Client: The surface this minibinder covers is a mostly helical patch on a PilT protein domain protein from Pseudomonadota.

The target is: MKYLLDTHALVWWLMDDPRLSAAARAALTNGDNEVAASAVSAFEIATKHRLGKWPEVGTLCADFVTYVMAERFVLLPVEPSHALLAGQLTGDHKDPFDRLLAAQSKLESLTLVTADKAFNVFDVECLW

The starting binder is: MDDEEYLERRAAEAMDEELARHPGWTPEQALAELERQYDALGSLEPMRDYLRATERERAAERQ

The predicted pose of the binder on its target:
């Protein structure tokens, strides 16, 4: 299976946080699965840390690439096609980070690991 | 979390996972496979010394 982590799922995995669901943890523990972490998530954690909304991600902000590489996750860049689709997606969900992740999930044929049911408006395959 | 502490723990976990997947492999065989996997992702350089240190520890434990 090929997965894309939403930002909270990524952070909860890296910090061994129990808020990560059992199904998500099983998928990420299984070495046969390909797991991607997006540059969108780097932008989201840096933004929320700077605004004081997510203080615990400070170390991850400083060394995002190091942690993702250590996990053998695929670092997924944002391509112009991802950004264009994110802007074009129909659905009543305006969060630009989530729209970019949904677009990447669709275009790269990845199952999105997320607890957030708001993604349902974009008709993406989700795991939680 | 300290980067060095995280990388050391992750290398140890990765080694133990590979050994569990391949009954009968030596730590040296697991190291070779892990180096191939990390290299394929462009991730080997930051992990190399930690993986090799873990291999030496696991080999010594089998003595």
């Amino acid at each position: 299976m090929k997965y894309l982590l939403d930002t909270h799922a990524l952070v909860w995995w890296l910090m061994d946080d129990p808020r990560l669901s059992a199904a998500a943890r099983a998928a990420l523990t299984n070495g046969d699965n390909e797991v991607a972490a997006s540059a969108v998530s780097a932008f989201e954690i840096a933004t929320k840390h700077r605004l004081g909304k997510w203080p615990e991600v400070g170390t991850l902000c400083a060394d995002f690439v190091t942690y993702v590489m250590a996990e053998r996750f695929v670092l997924l860049p944002v391509e112009p096609s991802h950004a264009l689709l994110a802007g074009q997606l129909t659905g009543d969900h305006k969060d630009p980070f989530d729209r970019l992740l949904a677009a990447q999930s669709k275009l790269e044929s990845l199952t999105l690991v997320t607890a957030d049911k708001a993604f349902n408006v974009f008709d993406v395959e989700c795991l939680w | 979390m300290d980067d060095e502490e995280y990388l050391e723990r992750r290398a140890a976990e990765a080694m133990d996972e590979e050994l569990a997947r391949h009954p009968g492999w030596t730590p040296e065989q697991a190291l070779a496979e892990l180096e191939r996997q990390y290299d394929a992702l462009g991730s080997l350089e930051p992990m190399r010394d930690y993986l090799r240190a873990t291999e030496r520890e696991r080999a010594a434990e089998r003595q």

What does that patch offer?

Consultant: The target's helices present L14, T66, Y67, M69 and A70 alongside acidic D63 and E71, with R72 on a loop. Binder helix 1 runs across the patch, helix 2 meets A70 and R72, and helix 3 meets M69 and A70. Every structure and binding outcome here comes from computation, not from experiment.

Client: With the starting binder as the current lead, what does M47->L do?

Consultant: Computed binding goes down sharply. Binder M47, in helix 3, rests against target A70, and with leucine the model finds no reliable placement. A branched side chain may fit there less well than flexible methionine.

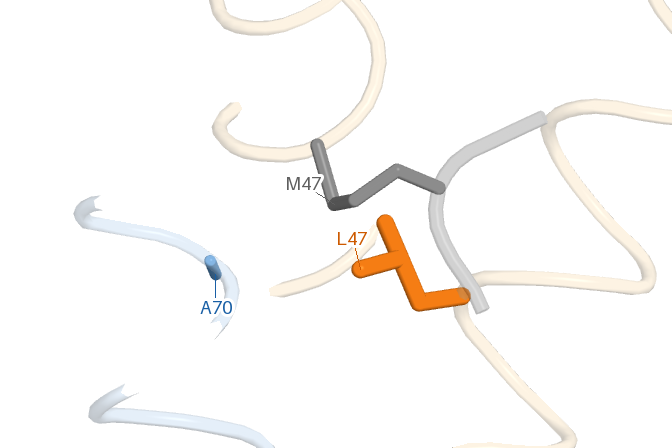
M47->L beside target A70, with the old side chain gray, the new one orange and target residues blue. The close-ups each come from a single predicted structure, whose polar contacts are dashed; only those that persist from model to model count as bonds in the text.

Client: What about G42->N?

Consultant: That variant is predicted to bind far worse. The binder's loop glycine only grazes target M69, and asparagine leaves the complex uncertain. Glycine may permit a turn between helices 2 and 3 that other residues strain.

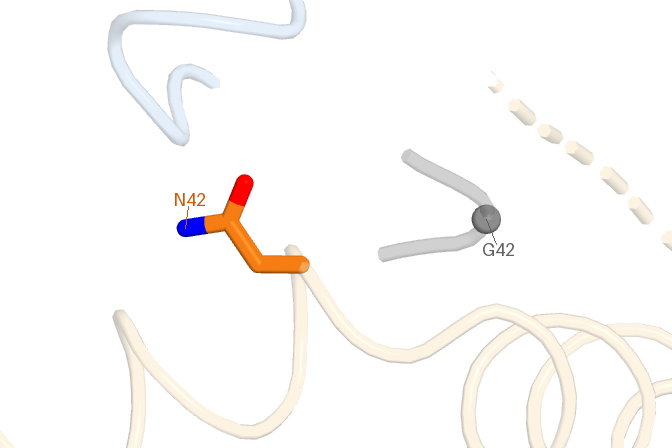
G42->N, overlaid on the current lead's pose.

Client: And R10->L, in helix 1?

Consultant: It is far less likely to bind, by the model. Binder R10 touches target A70 and forms a salt bridge with E71, despite lying near positive R72. Leucine cannot pair with that acid, which may be why no dependable pose emerges.

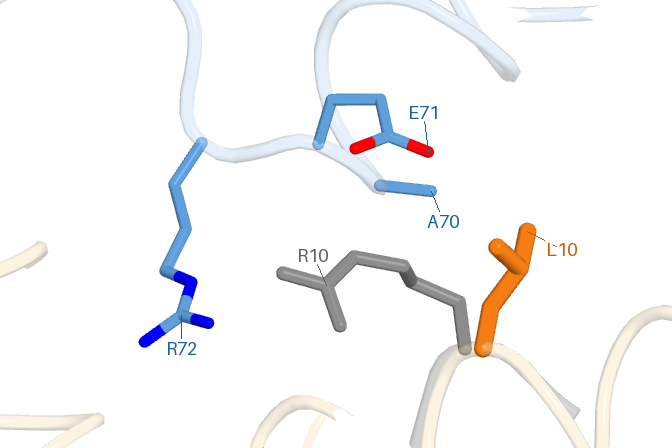
R10->L, overlaid on the current lead's pose, with target A70, E71 and R72.

Client: How does Y38->L fare?

Consultant: Computed binding drops steeply. From helix 2, binder Y38 lies against target A70 and R72 and hydrogen-bonds to the A70 backbone. Leucine has neither the ring nor the hydroxyl, and the variant has no convincing placement.

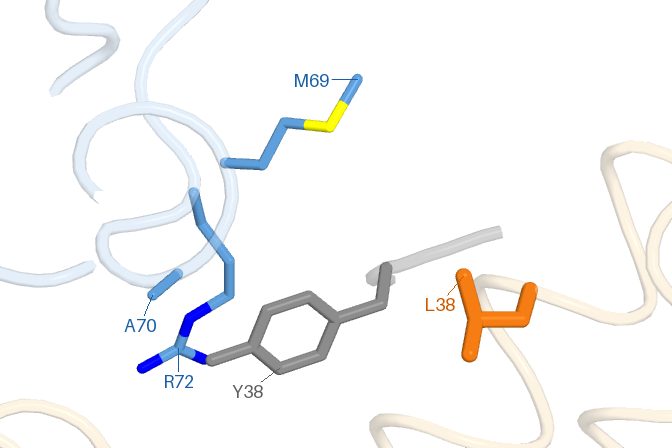
Y38->L, overlaid on the current lead's pose, with target M69, A70 and R72.

Client: What happens with S43->D?

Consultant: It is predicted to bind much worse. Binder S43, in helix 3, sits against target M69, while the aspartate variant cannot be placed reliably. A charge probably sits poorly against that nonpolar side chain.

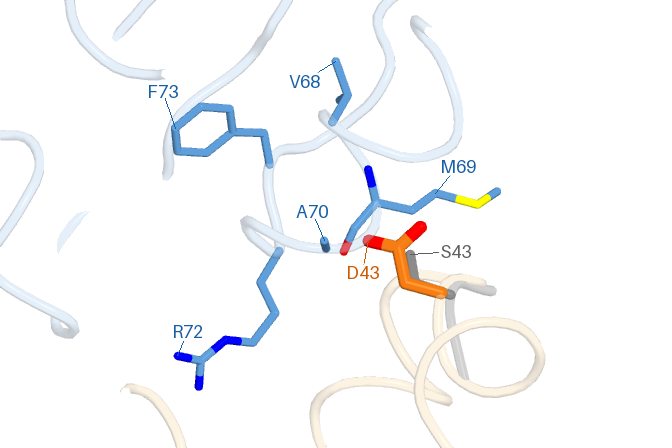
S43->D, overlaid on the current lead's pose, with target residues including M69, A70 and R72.

Client: And L41->D?

Consultant: By the model, binding becomes far less likely. Binder L41, in helix 2, leans on target R72. Aspartate could in principle pair with arginine, but no trustworthy pose results, so leucine's nonpolar contact may matter more.

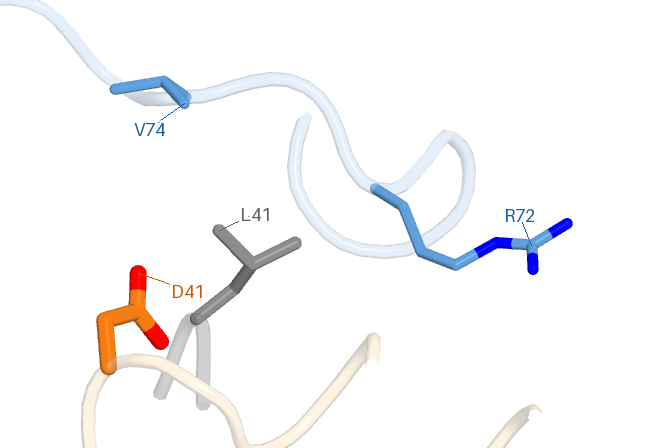
L41->D, overlaid on the current lead's pose, with target R72 and V74.

Client: What does E8->R do?

Consultant: Computed binding goes up greatly, and this variant becomes the current lead. Neither residue at this helix 1 position keeps steady contact with the target. Elsewhere, binder P46 now meets target M69, and binder R21 leaves target G31. Those shifts do not clearly explain the gain, though reversing a charge on this acidic binder might act indirectly.

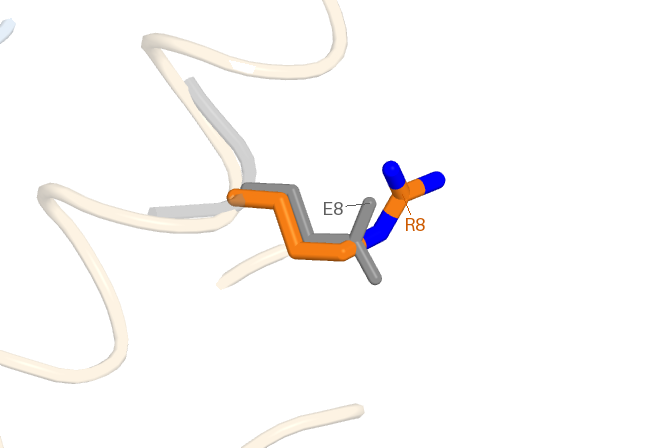
E8->R, with no target residue near enough to draw.

Client: With R8 carried forward, what about L41->E?

Consultant: The variant is predicted to bind far worse. Leucine's contact with target R72 gives way to an uncertain complex. Glutamate reaches farther than aspartate, yet both fare badly, suggesting that the position needs nonpolar surface more than an opposite charge.

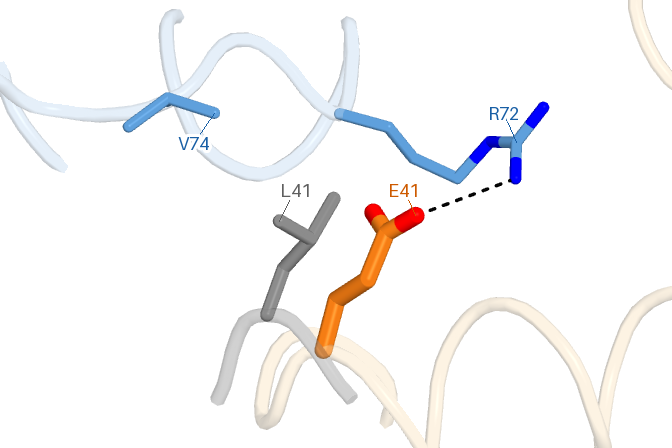
L41->E beside target R72 and V74.

Client: And E17->D?

Consultant: Computed binding goes down a long way. Binder E17, in helix 1, forms a salt bridge with target R72, whereas aspartate makes no lasting contact. Binder P46 also loses target M69. The charge is unchanged, so the shorter reach is the likely cause.

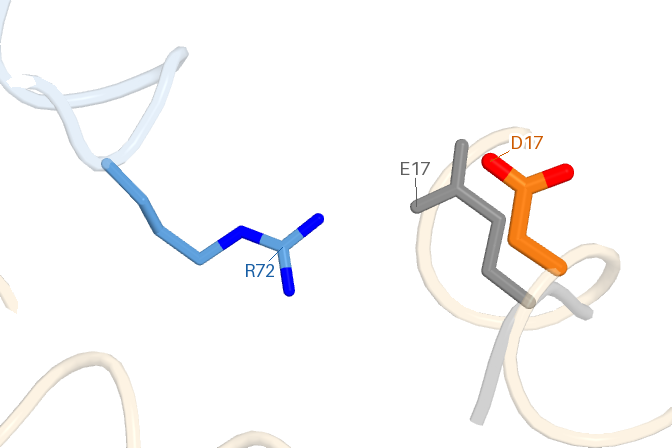
E17->D with target R72.

Client: How about Y6->F?

Consultant: The model makes it much less likely to bind. In helix 1, the binder's ring still touches target L14 and Y67, but its hydrogen bond to E71 disappears with the hydroxyl. Binder P46 also leaves target M69. A new salt bridge from binder E18 to target R72, and binder R10 no longer crowding that arginine, apparently fail to compensate.

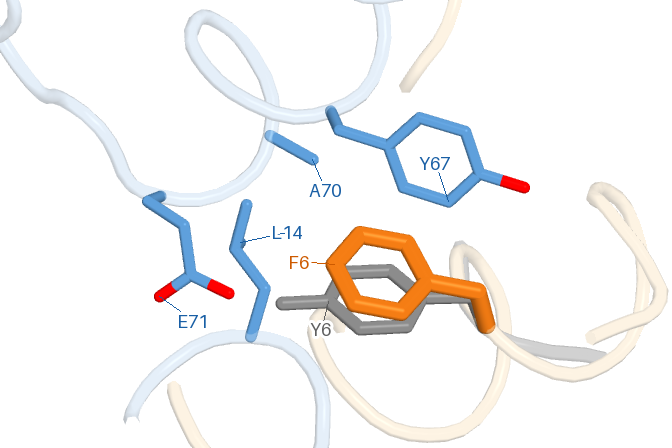
Y6->F among target L14, Y67, A70 and E71.

Client: What comes of D3->V?

Consultant: It is predicted to bind far better and becomes the current lead. Binder D3, in helix 1, hydrogen-bonds to target Y67 but puts a negative charge beside target D63. Valine gives up that bond and nestles against D63, T66 and Y67. Relief from repulsion and added nonpolar contact probably both help.

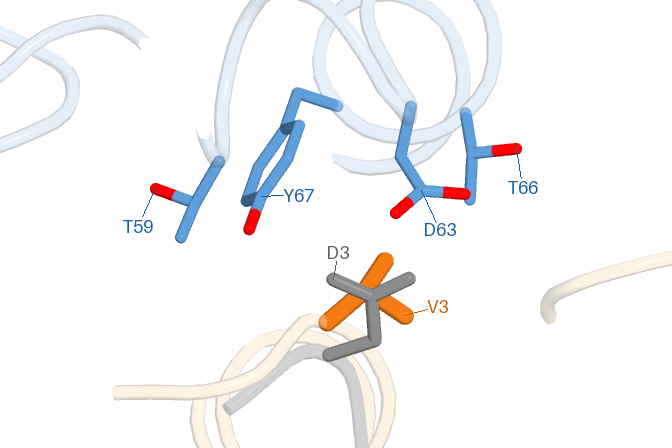
D3->V with target T59, D63, T66 and Y67.

Client: Keeping V3 and R8, what does R9->V do?

Consultant: Computed binding stays about the same, so the substitution is not kept. Binder R9, in helix 1, only brushes target L14, and valine has no consistent contact. There seems to be little to lose here.

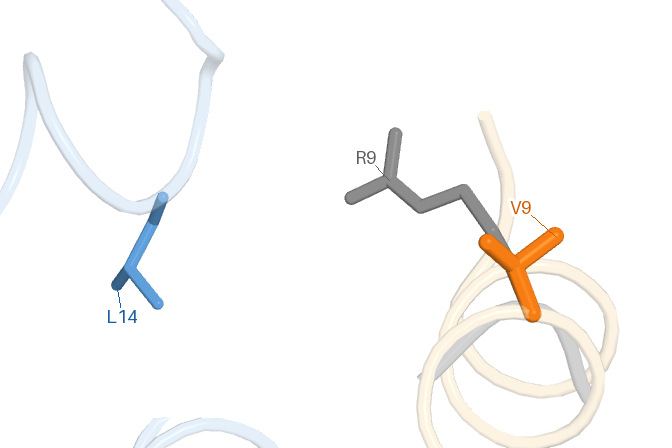
R9->V near target L14.

Client: What about M47->L on this lead?

Consultant: It is predicted to bind worse, though the drop is smaller than before. Leucine retains the contact with target A70, and binder Y6 now reaches A70 too. The contacts do not explain the loss, but both backgrounds favor methionine.

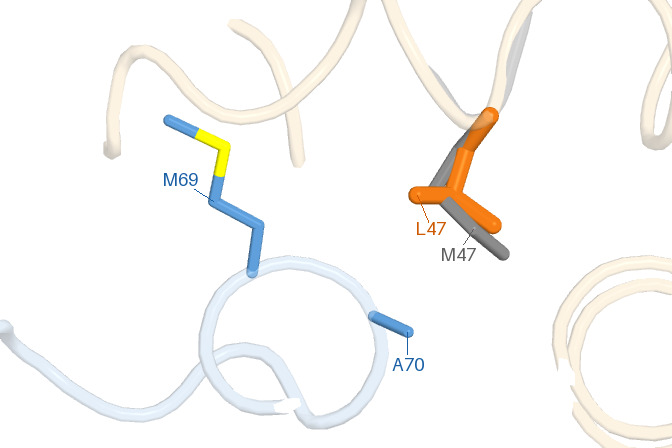
M47->L beside target M69 and A70.

Client: And S43->L?

Consultant: Computed binding falls heavily. Serine touches target M69, while leucine spreads across T66, M69 and A70. Other contacts appear as well: binder M1 with target Y67, binder E18 with target R72, and binder L41 with target M69. However, binder P46 and M47 lose target M69 and A70, respectively. The extra bulk may displace the rest of helix 3.

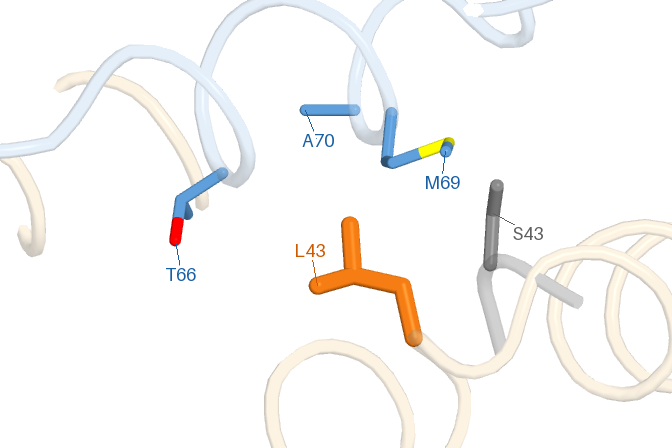
S43->L with target T66, M69 and A70.

Client: How does Y38->V turn out?

Consultant: It is far less likely to bind, by the model, which cannot settle on a pose. Like leucine, valine cannot reproduce tyrosine's hydrogen bond to the target A70 backbone, and it offers less surface to R72. Neither variant separates the value of the ring from that of the hydroxyl.

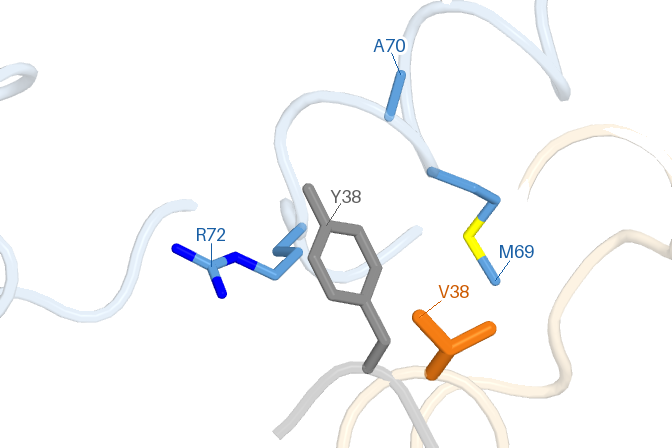
Y38->V with target M69, A70 and R72.

Client: What does Y6->F do with V3 present?

Consultant: It is again predicted to bind much worse. The binder's ring stays against target Y67 and E71 and trades L14 for A70, but the hydrogen bond to E71 is gone. That loss is common to both backgrounds, which points to the hydroxyl.

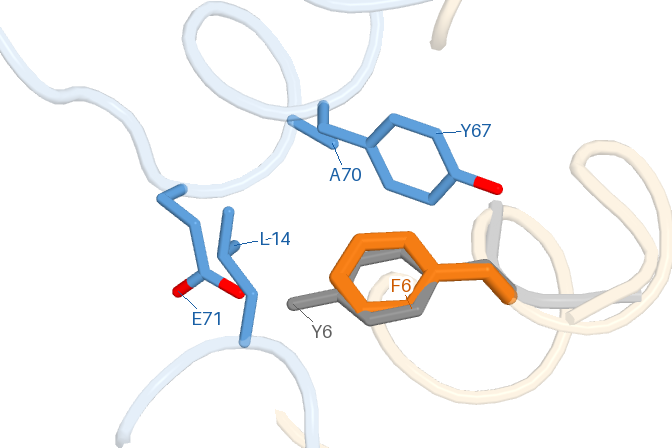
Y6->F with target L14, Y67, A70 and E71.

Client: And D2->N?

Consultant: Computed binding is essentially unchanged, and the current lead stays. In the binder's opening loop, either residue merely skims target Y67, so this charge appears to matter little.

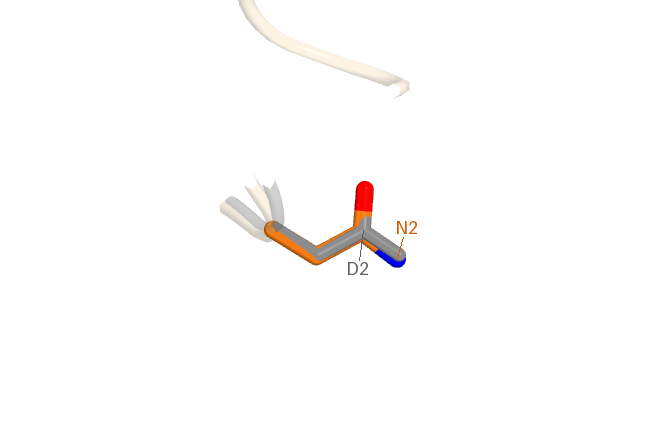
D2->N, with no target residue near enough to draw.

Client: Which design is best overall?

Consultant: The one carrying E8->R + D3->V. It is predicted to bind far better than the start, with a confidently modelled interface.

Its sequence is: MDVEEYLRRRAAEAMDEELARHPGWTPEQALAELERQYDALGSLEPMRDYLRATERERAAERQ

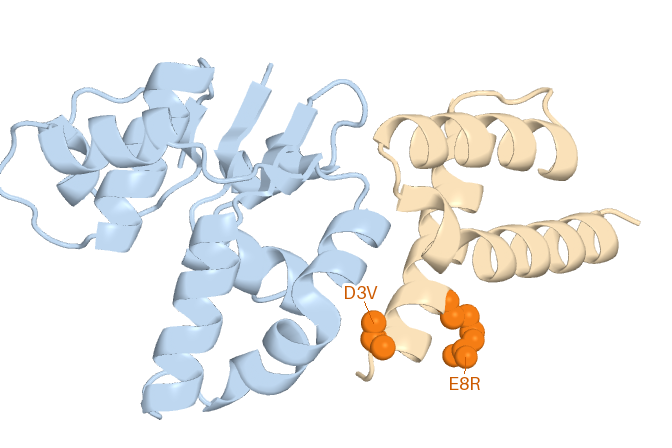
The whole final complex, with the target pale blue, the binder pale orange and the side chains from E8->R + D3->V as orange spheres.

Client: So what does this target want from a binder?

Consultant: The predictions favor polar partners for target E71 and R72. Binder Y6 and R10 give E71 a hydroxyl and a positive charge, while binder E17 and Q37 give R72 a long acid and a hydrogen bond. Binder Y38 adds a ring whose hydroxyl reaches the target A70 backbone.

Around these, they favor close-fitting, uncharged side chains on the binder: valine at 3 beside target D63, leucine at 41 against target R72, small serine at 43 by target M69, and methionine at 47 on target A70. They also prefer binder G42 and R8, probably for indirect reasons.

They disfavor acids at binder positions 3, 41 and 43, bulk at 43, a shorter acid at 17, and loss of R10 or of the tyrosines at 6 and 38.